# Tuning a minibinder against a Mesorhizobium protein

The target is an L-amino acid ligase C-terminal domain-containing protein from an unclassified Mesorhizobium, possibly just one domain of it: MRRSHSQTAVARFLVPDREGTLDWIGGDNRAAAVSGVAEVKLYLEPKTPIVRNGDTGDLIGYVIAASPTRARADAILQRAVGLIDWSITPFST

The starting design is a 66-residue minibinder: MKYEFYLVNVNGRPYAVLERREGGKVKYFVIYPDGEVEFYDENDPVTAEEAREAMDEAAEELKKRQ

This is the structural model for those sequences.
Amino acid sequence: MRRSHSQTAVARFLVPDREGTLDWIGGDNRAAAVSGVAEVKLYLEPKTPIVRNGDTGDLIGYVIAASPTRARADAILQRAVGLIDWSITPFST
Amino acid sequence: MKYEFYLVNVNGRPYAVLERREGGKVKYFVIYPDGEVEFYDENDPVTAEEAREAMDEAAEELKKRQ
């Protein structure tokens, strides 16, 4: 029997905190380099307008982490997400 | 293998749900308004591949509704 080496994955979308122009996104390369991060995906580029920041609105991207235990996968996810940051300049209405 | 996507209102806030059917079993991926994703199937760990598929499908479905 081959050894068991199942991985448990956890994930989180990166959701904007306001409407406006996405000025910059950073830390995604650092997050992707964290051991146990399976993927960091960004949907938006800088200077993209974010017009729907509410529930089920625009998405910036996501992070997936995997580890043999759920607790470790959760810790990895939190660490990786914490490295990602962005800036949004609000629109004038 | 087929995903069904729908929105569920809980106290006036929409949550996105992906429903995945596998050989008579049903798994749910719940996307909270703040982006947290919860997997409902404590007996079968979700793999990175399954998570990636679910995340990409959910994002595509959300784009269709904008």
């Amino acid at each position: 029997m081959r050894r068991s080496h199942s991985q448990t994955a956890v994930a989180r979308f990166l959701v904007p905190d306001r409407e406006g122009t996405l000025d910059w996104i950073g830390g995604d390369n650092r997050a992707a380099a964290v051991s146990g991060v399976a993927e960091v995906k960004l949907y938006l580029e800088p200077k993209t307008p974010i017009v729907r920041n509410g529930d089920t609105g625009d998405l910036i991207g996501y992070v997936i982490a995997a580890s043999p235990t759920r607790a470790r996968a959760d810790a990895i996810l939190q660490r990786a997400v914490g490295l990602i940051d962005w800036s949004i300049t609000p629109f004038s209405t | 293998m087929k995903y069904e996507f729908y929105l569920v209102n809980v106290n006036g806030r929409p949550y996105a749900v992906l429903e995945r059917r596998e050989g008579g079993k049903v798994k749910y991926f719940v996307i909270y308004p703040d982006g947290e994703v919860e997997f409902y199937d404590e007996n079968d760990p979700v793999t990175a591949e399954e998570a990636r598929e679910a995340m990409d499908e959910a994002a595509e479905e959300l784009k269709k509704r904008q």

The site spans target strands bearing Ala11, Phe13, Tyr62 and Ile64, with charged residues such as Arg12, Glu39, Lys41 and Asp55 nearby. The binder meets it with strands, loops and a helix. All structures and binding effects here come from computation rather than measurement.

Each step changes the template, the best design so far, and is judged against it.

## 1. Ala48 to Phe, Met55 to Phe

In the binder's helix, Ala48 grazes target Ala9, Ala38 and Ile64, while Met55 rests against Ala11, Arg12, Phe13 and Tyr62. What if both become aromatic?

Predicted affinity is far lower, and the binder can no longer be placed reliably. The rings may be too bulky, though neither can be blamed alone.

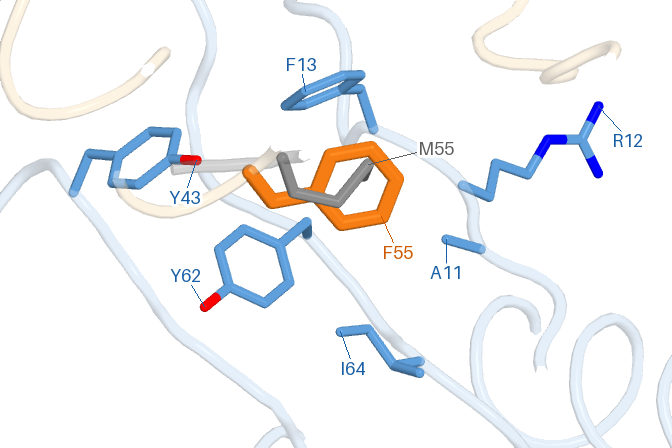
Met55 to Phe near target Ala11, Phe13 and Tyr62, with the old side chain gray, the new one orange and target residues blue. Throughout, dashed lines are the polar contacts of just the one model drawn; the text goes by what most predictions agree on, which may be fewer bonds.

## 2. Glu36 to Lys, Ala58 to Pro

Strand residue Glu36 brushes target Arg12, and helical Ala58 lies against Phe13. How do lysine and proline fare?

This is expected to be a much weaker binder. Lys36 skims target Ala11 and Arg12 and Pro58 still meets Phe13, but packing loosens elsewhere. Proline may distort the helix, and lysine may repel Arg12.

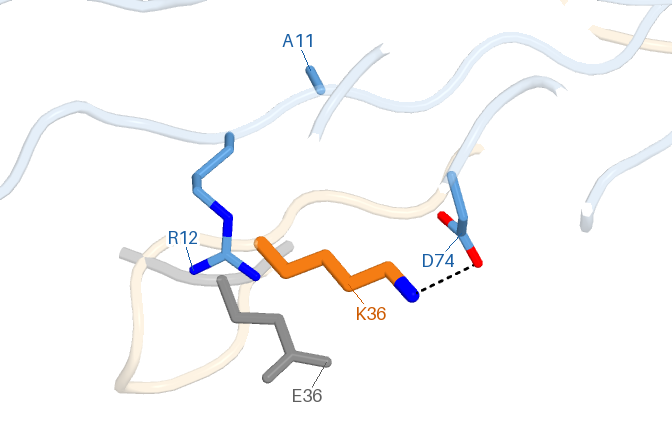
Glu36 to Lys near target Ala11, Arg12 and Asp74.

## 3. Asp41 to Pro

The binder's Asp41 sits in a loop without lasting target contact. Does proline matter here?

Predicted affinity is higher, and Pro41 joins the template. It makes no lasting contact either, although binder Arg52 gains packing against target Ile64 and binder Asp34 loses its salt bridge to Arg12. Proline may stiffen the loop in a useful shape.

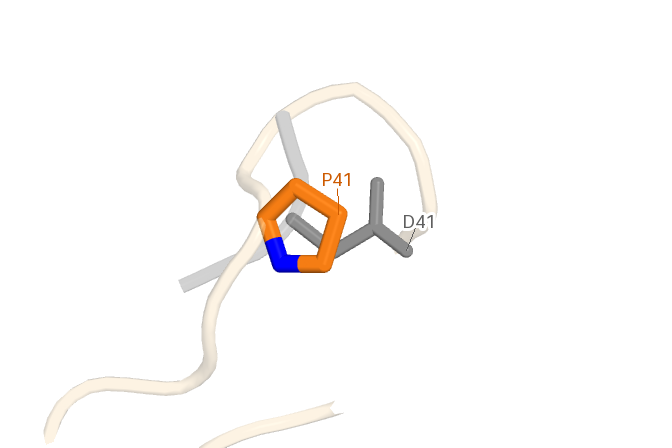
Asp41 to Pro, with no target residue close enough to draw.

## 4. Phe29 to Tyr, Ala48 to Lys

Strand residue Phe29 has no regular target partner, and Ala48 only skims the surface around target Ala38. What do a hydroxyl and a positive charge bring?

Predicted affinity is about the same, so the template stays. Tyr29 remains uninvolved, while Lys48 leans on target Ala38, perhaps offsetting lost packing on Ile64.

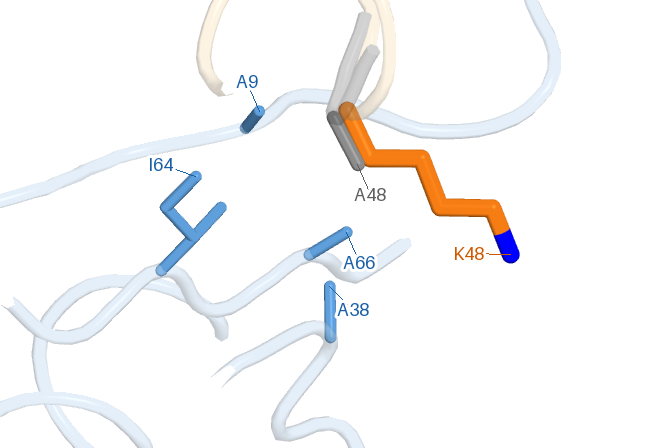
Ala48 to Lys near target Ala9, Ala38, Ile64 and Ala66.

## 5. Ala59 to Gln, Leu62 to Val

Along the helix, Ala59 touches target Phe13 and Tyr43, and Leu62 grazes Asp55, Thr56 and Leu59. What if one grows and the other shrinks?

The design is expected to bind about equally well and is not kept. Gln59 retains target Tyr43 but leaves Phe13, while Val62 settles on Thr56, possibly an even trade.

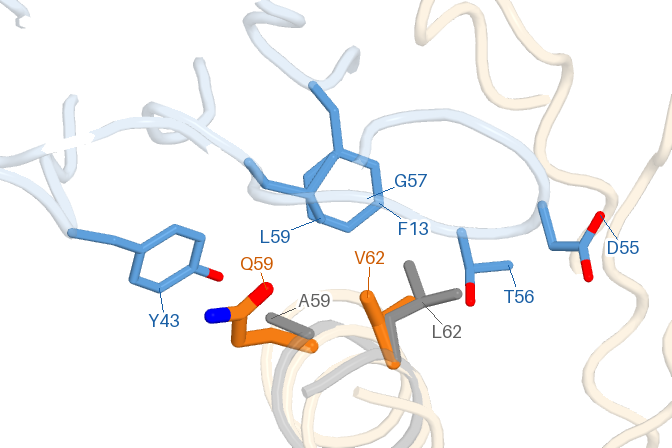
Ala59 to Gln and Leu62 to Val near target Phe13, Tyr43 and Thr56.

## 6. Met55 to Gln

The binder's Met55 nestles among target Ala11, Arg12, Phe13 and Tyr62. Can a polar side chain of similar length stand in?

A weaker binder is expected. Gln55 keeps these partners except Arg12, but burying an amide against this largely nonpolar patch is probably costly.

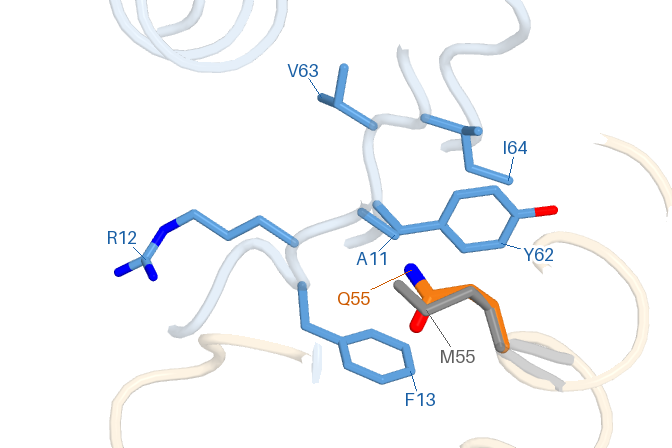
Met55 to Gln near target Ala11, Arg12, Phe13 and Tyr62.

## 7. Asp34 to Asn, Ala58 to Glu

The backbone of loop residue Asp34 hydrogen-bonds to target Arg12, and Ala58 touches Phe13. What happens when the negative charge moves from loop to helix?

Predicted affinity is lower. Asn34 makes only glancing contacts, Glu58 stays against target Phe13, and binder Glu36 gains a salt bridge to Arg12. A carboxylate may suit the aromatic ring poorly, but the two changes are not separated.

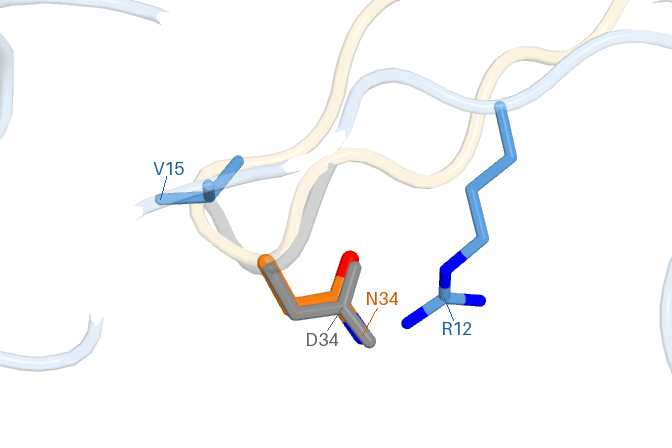
Asp34 to Asn near target Arg12 and Val15.

## 8. Asp34 to Ser

What if Asp34, with its backbone bond to target Arg12, changes alone to serine?

Predicted affinity holds level, and the template stays. Ser34 merely brushes target Arg12, Phe13 and Val15. The aspartate seems dispensable, which casts suspicion on Glu58 in the previous step.

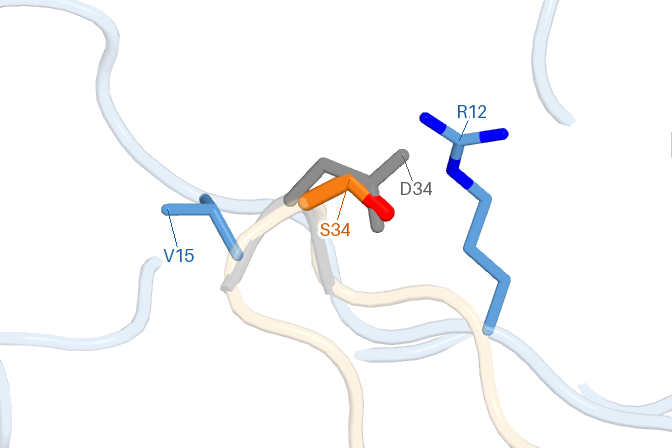
Asp34 to Ser near target Arg12 and Val15.

## 9. Gln66 to Asn

The binder's terminal Gln66 rests on the target's Arg52. How does a shorter amide do?

It is expected to bind much as before and is left out. Asn66 lightly touches target Gly57 and Asp58, and this chain end probably contributes little.

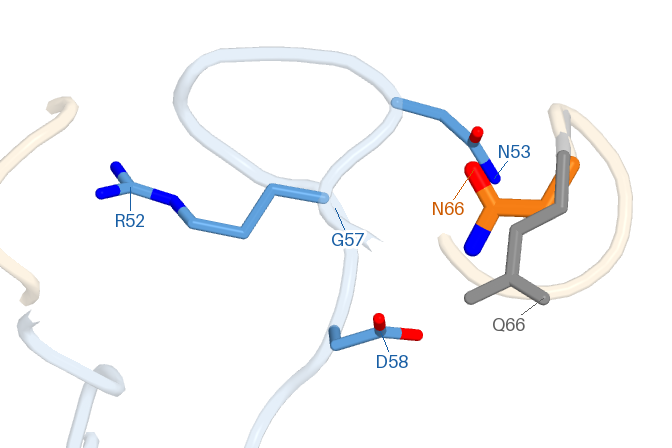
Gln66 to Asn near target Arg52, Gly57 and Asp58.

## 10. Asp56 to Glu

Helical Asp56 forms a salt bridge with target Lys41 and hydrogen bonds with Tyr43 and Tyr62. Does extra reach make a difference?

Predicted affinity hardly moves, so Asp56 remains. Glu56 preserves these interactions but approaches target Glu39, whose like charge may cancel any benefit.

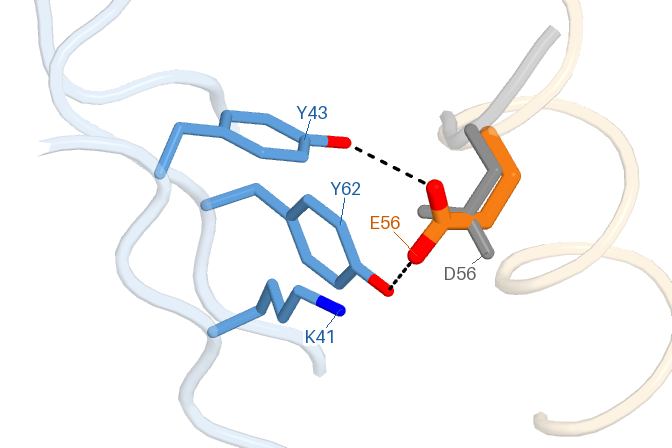
Asp56 to Glu near target Lys41, Tyr43 and Tyr62.

## 11. Ala59 to Glu

The binder's Ala59 lies against target Phe13 and Tyr43. What does an acid do here?

Predicted affinity is similar, and alanine stays. Glu59 contacts target Tyr43 and Leu59 instead, suggesting that a longer side chain can find room away from Phe13.

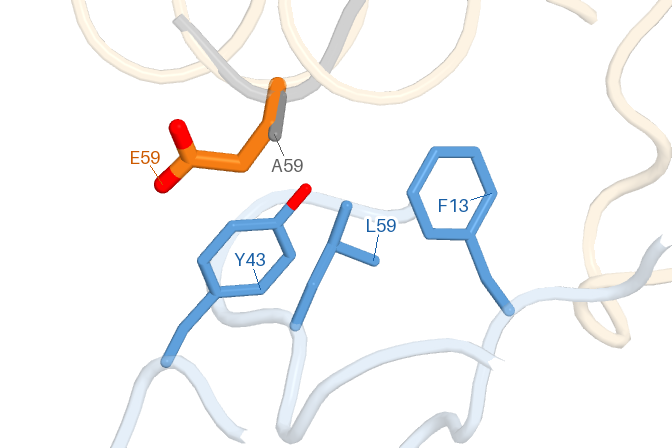
Ala59 to Glu near target Phe13, Tyr43 and Leu59.

## 12. Pro14 to Arg, Asp34 to Ser

Strand residue Pro14 touches target Asp55, while the backbone of Asp34 bonds to Arg12. How do arginine and serine work together?

This is expected to be a stronger binder, and both changes enter the template. Arg14 hydrogen-bonds to target Asp55 through its backbone, which unlike proline's has an NH to donate. Its side chain bonds to Asp55 and Thr56, despite the target's positive Arg52 nearby. Ser34 makes only light contact, and binder Glu36 pairs with target Arg12. Since Ser34 alone was neutral, Arg14 probably drives the gain.

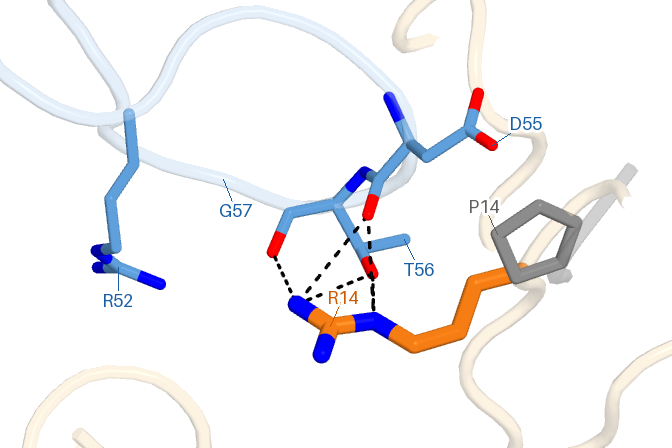
Pro14 to Arg near target Arg52, Asp55 and Thr56.

## 13. Glu38 to Gln

Strand residue Glu38 forms a salt bridge with target Arg70. What follows from removing its charge?

Predicted affinity is essentially unchanged, and Glu38 stays. Gln38 hydrogen-bonds to Arg70, apparently an adequate substitute, even though binder Glu36 loses its bridge to target Arg12.

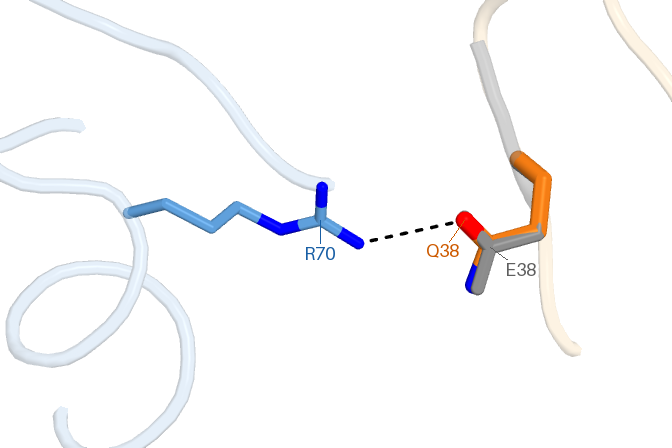
Glu38 to Gln near target Arg70.

## 14. Phe39 to Ile, Ala48 to Val

Strand residue Phe39 covers target Val10 and Ala11, and Ala48 grazes Ala38 and its neighbors. What do branched aliphatic side chains do?

Predicted affinity is higher, and both are carried forward. Val48 sits against target Ala38 and Ile39 against Arg70, which now hydrogen-bonds to the binder's backbone at Ile39, Pro41, Glu42 and Asp44. Cradling this arginine may outweigh contacts lost elsewhere, though neither change can claim sole credit.

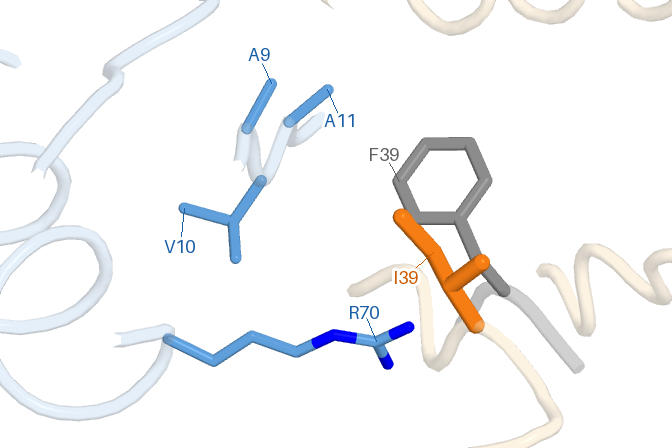
Phe39 to Ile near target Val10, Ala11 and Arg70.

## 15. Pro41 to Val, Ala51 to Glu

The backbone of Pro41 bonds to target Arg70, and helical Ala51 meets Ile64. What comes of valine and glutamate?

A far weaker binder is expected. Glu51 presses against target Ala9, Val10 and Ile64, while binder Val41 and Ile39 lose hold of Arg70. A buried charge and a looser loop are both plausible causes.

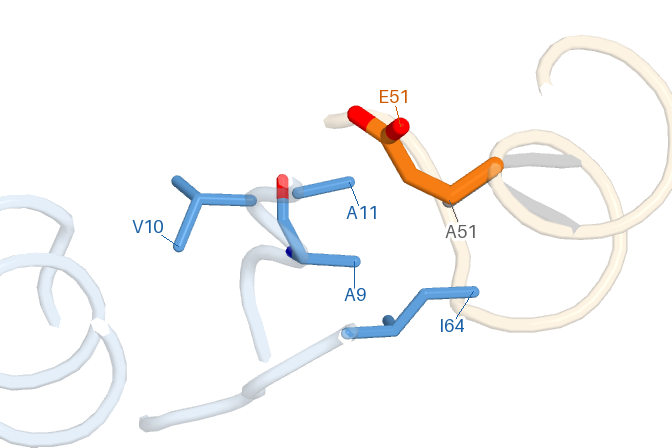
Ala51 to Glu near target Ala9, Val10, Ala11 and Ile64.

## 16. Thr47 to Ile, Ala59 to Leu

Loop residue Thr47 brushes target Ala9, and Ala59 contacts Phe13 and Tyr43. How does a more hydrophobic pair fare?

Predicted affinity is lower. Ile47 still only grazes Ala9, and the new leucine meets target Tyr43 and Leu59. Glutamate made the same contacts without penalty, so they do not explain the drop.

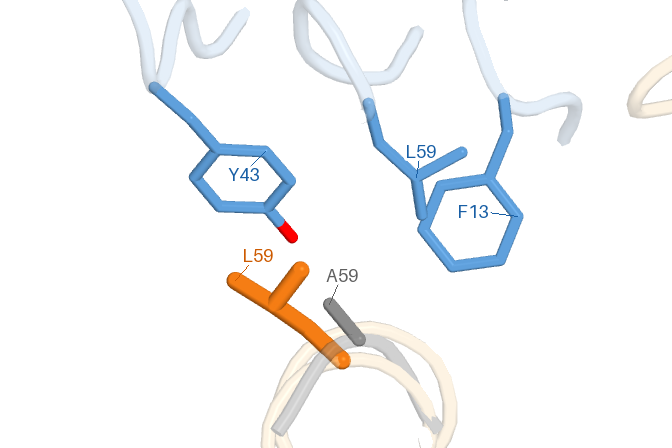
Ala59 to Leu near target Phe13, Tyr43 and Leu59.

## 17. Pro41 to Asn, Ala59 to Gly

With Pro41 bonded to target Arg70 and Ala59 against Phe13 and Tyr43, what does added flexibility do?

The result is expected to be a weaker binder. Binder Ile39, Asn41 and Glu42 lose their bonds to Arg70, and Gly59 scarcely reaches the target. Loosening of the loop, the helix or both may be responsible.

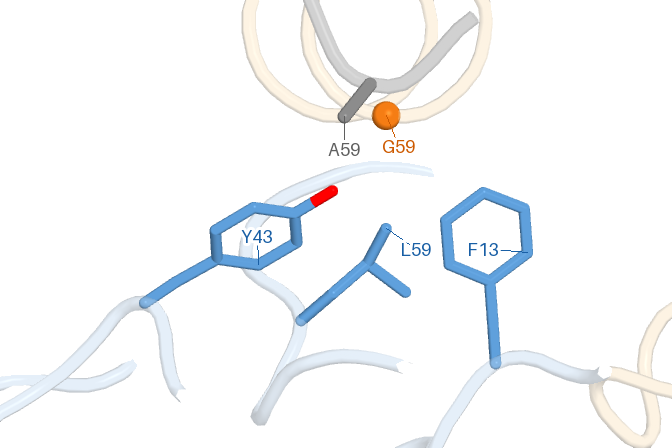
Ala59 to Gly near target Phe13, Tyr43 and Leu59.

## What this target wants

The best design comes from step 14 and carries Arg14, Ser34, Ile39, Pro41 and Val48. Its interface is confidently modelled, and its predicted affinity is far higher than at the start.

Its sequence is: MKYEFYLVNVNGRRYAVLERREGGKVKYFVIYPSGEVEIYPENDPVTVEEAREAMDEAAEELKKRQ

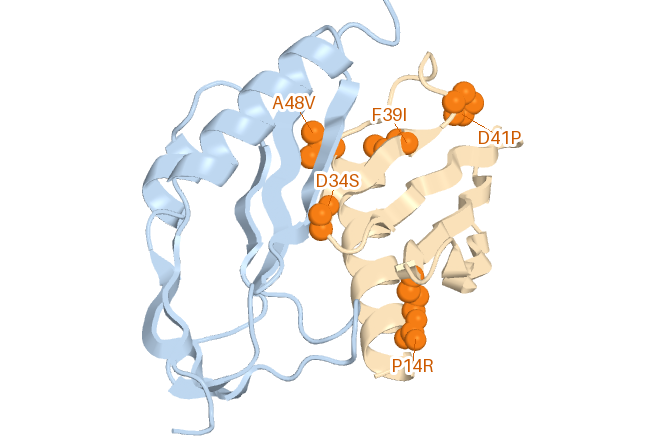
The final complex, with the target pale blue, the binder pale orange and side chains that differ from the start as orange spheres.

The predictions favor a snug, nonpolar center. Binder Ile31, Val37 and Met55 cover target Phe13, with small Ala58 beside them and Ala51 against target Ile64. Backbone bonds join binder Gly35 and Val46 to target Phe13 and Ala9. Around this center, binder Arg13, Glu36, Arg52 and Asp56 complement the charges of target Asp55, Arg12, Glu39 and Lys41, respectively.

They also favor binder Arg14, whose backbone bonds to target Asp55, and Pro41 together with the Ile39 and Val48 pair, a combination that offers backbone oxygens to target Arg70. Binder positions 34, 38, 56 and 66 tolerate modest polar swaps, and position 59 accepts glutamine or glutamate without predicted gain.

The predictions argue against glutamine at binder position 55. With less certainty, because these changes came in pairs, they also discourage aromatic rings at 48 and 55, glutamate at 51 or 58, proline or glycine in the helix, and replacing Pro41.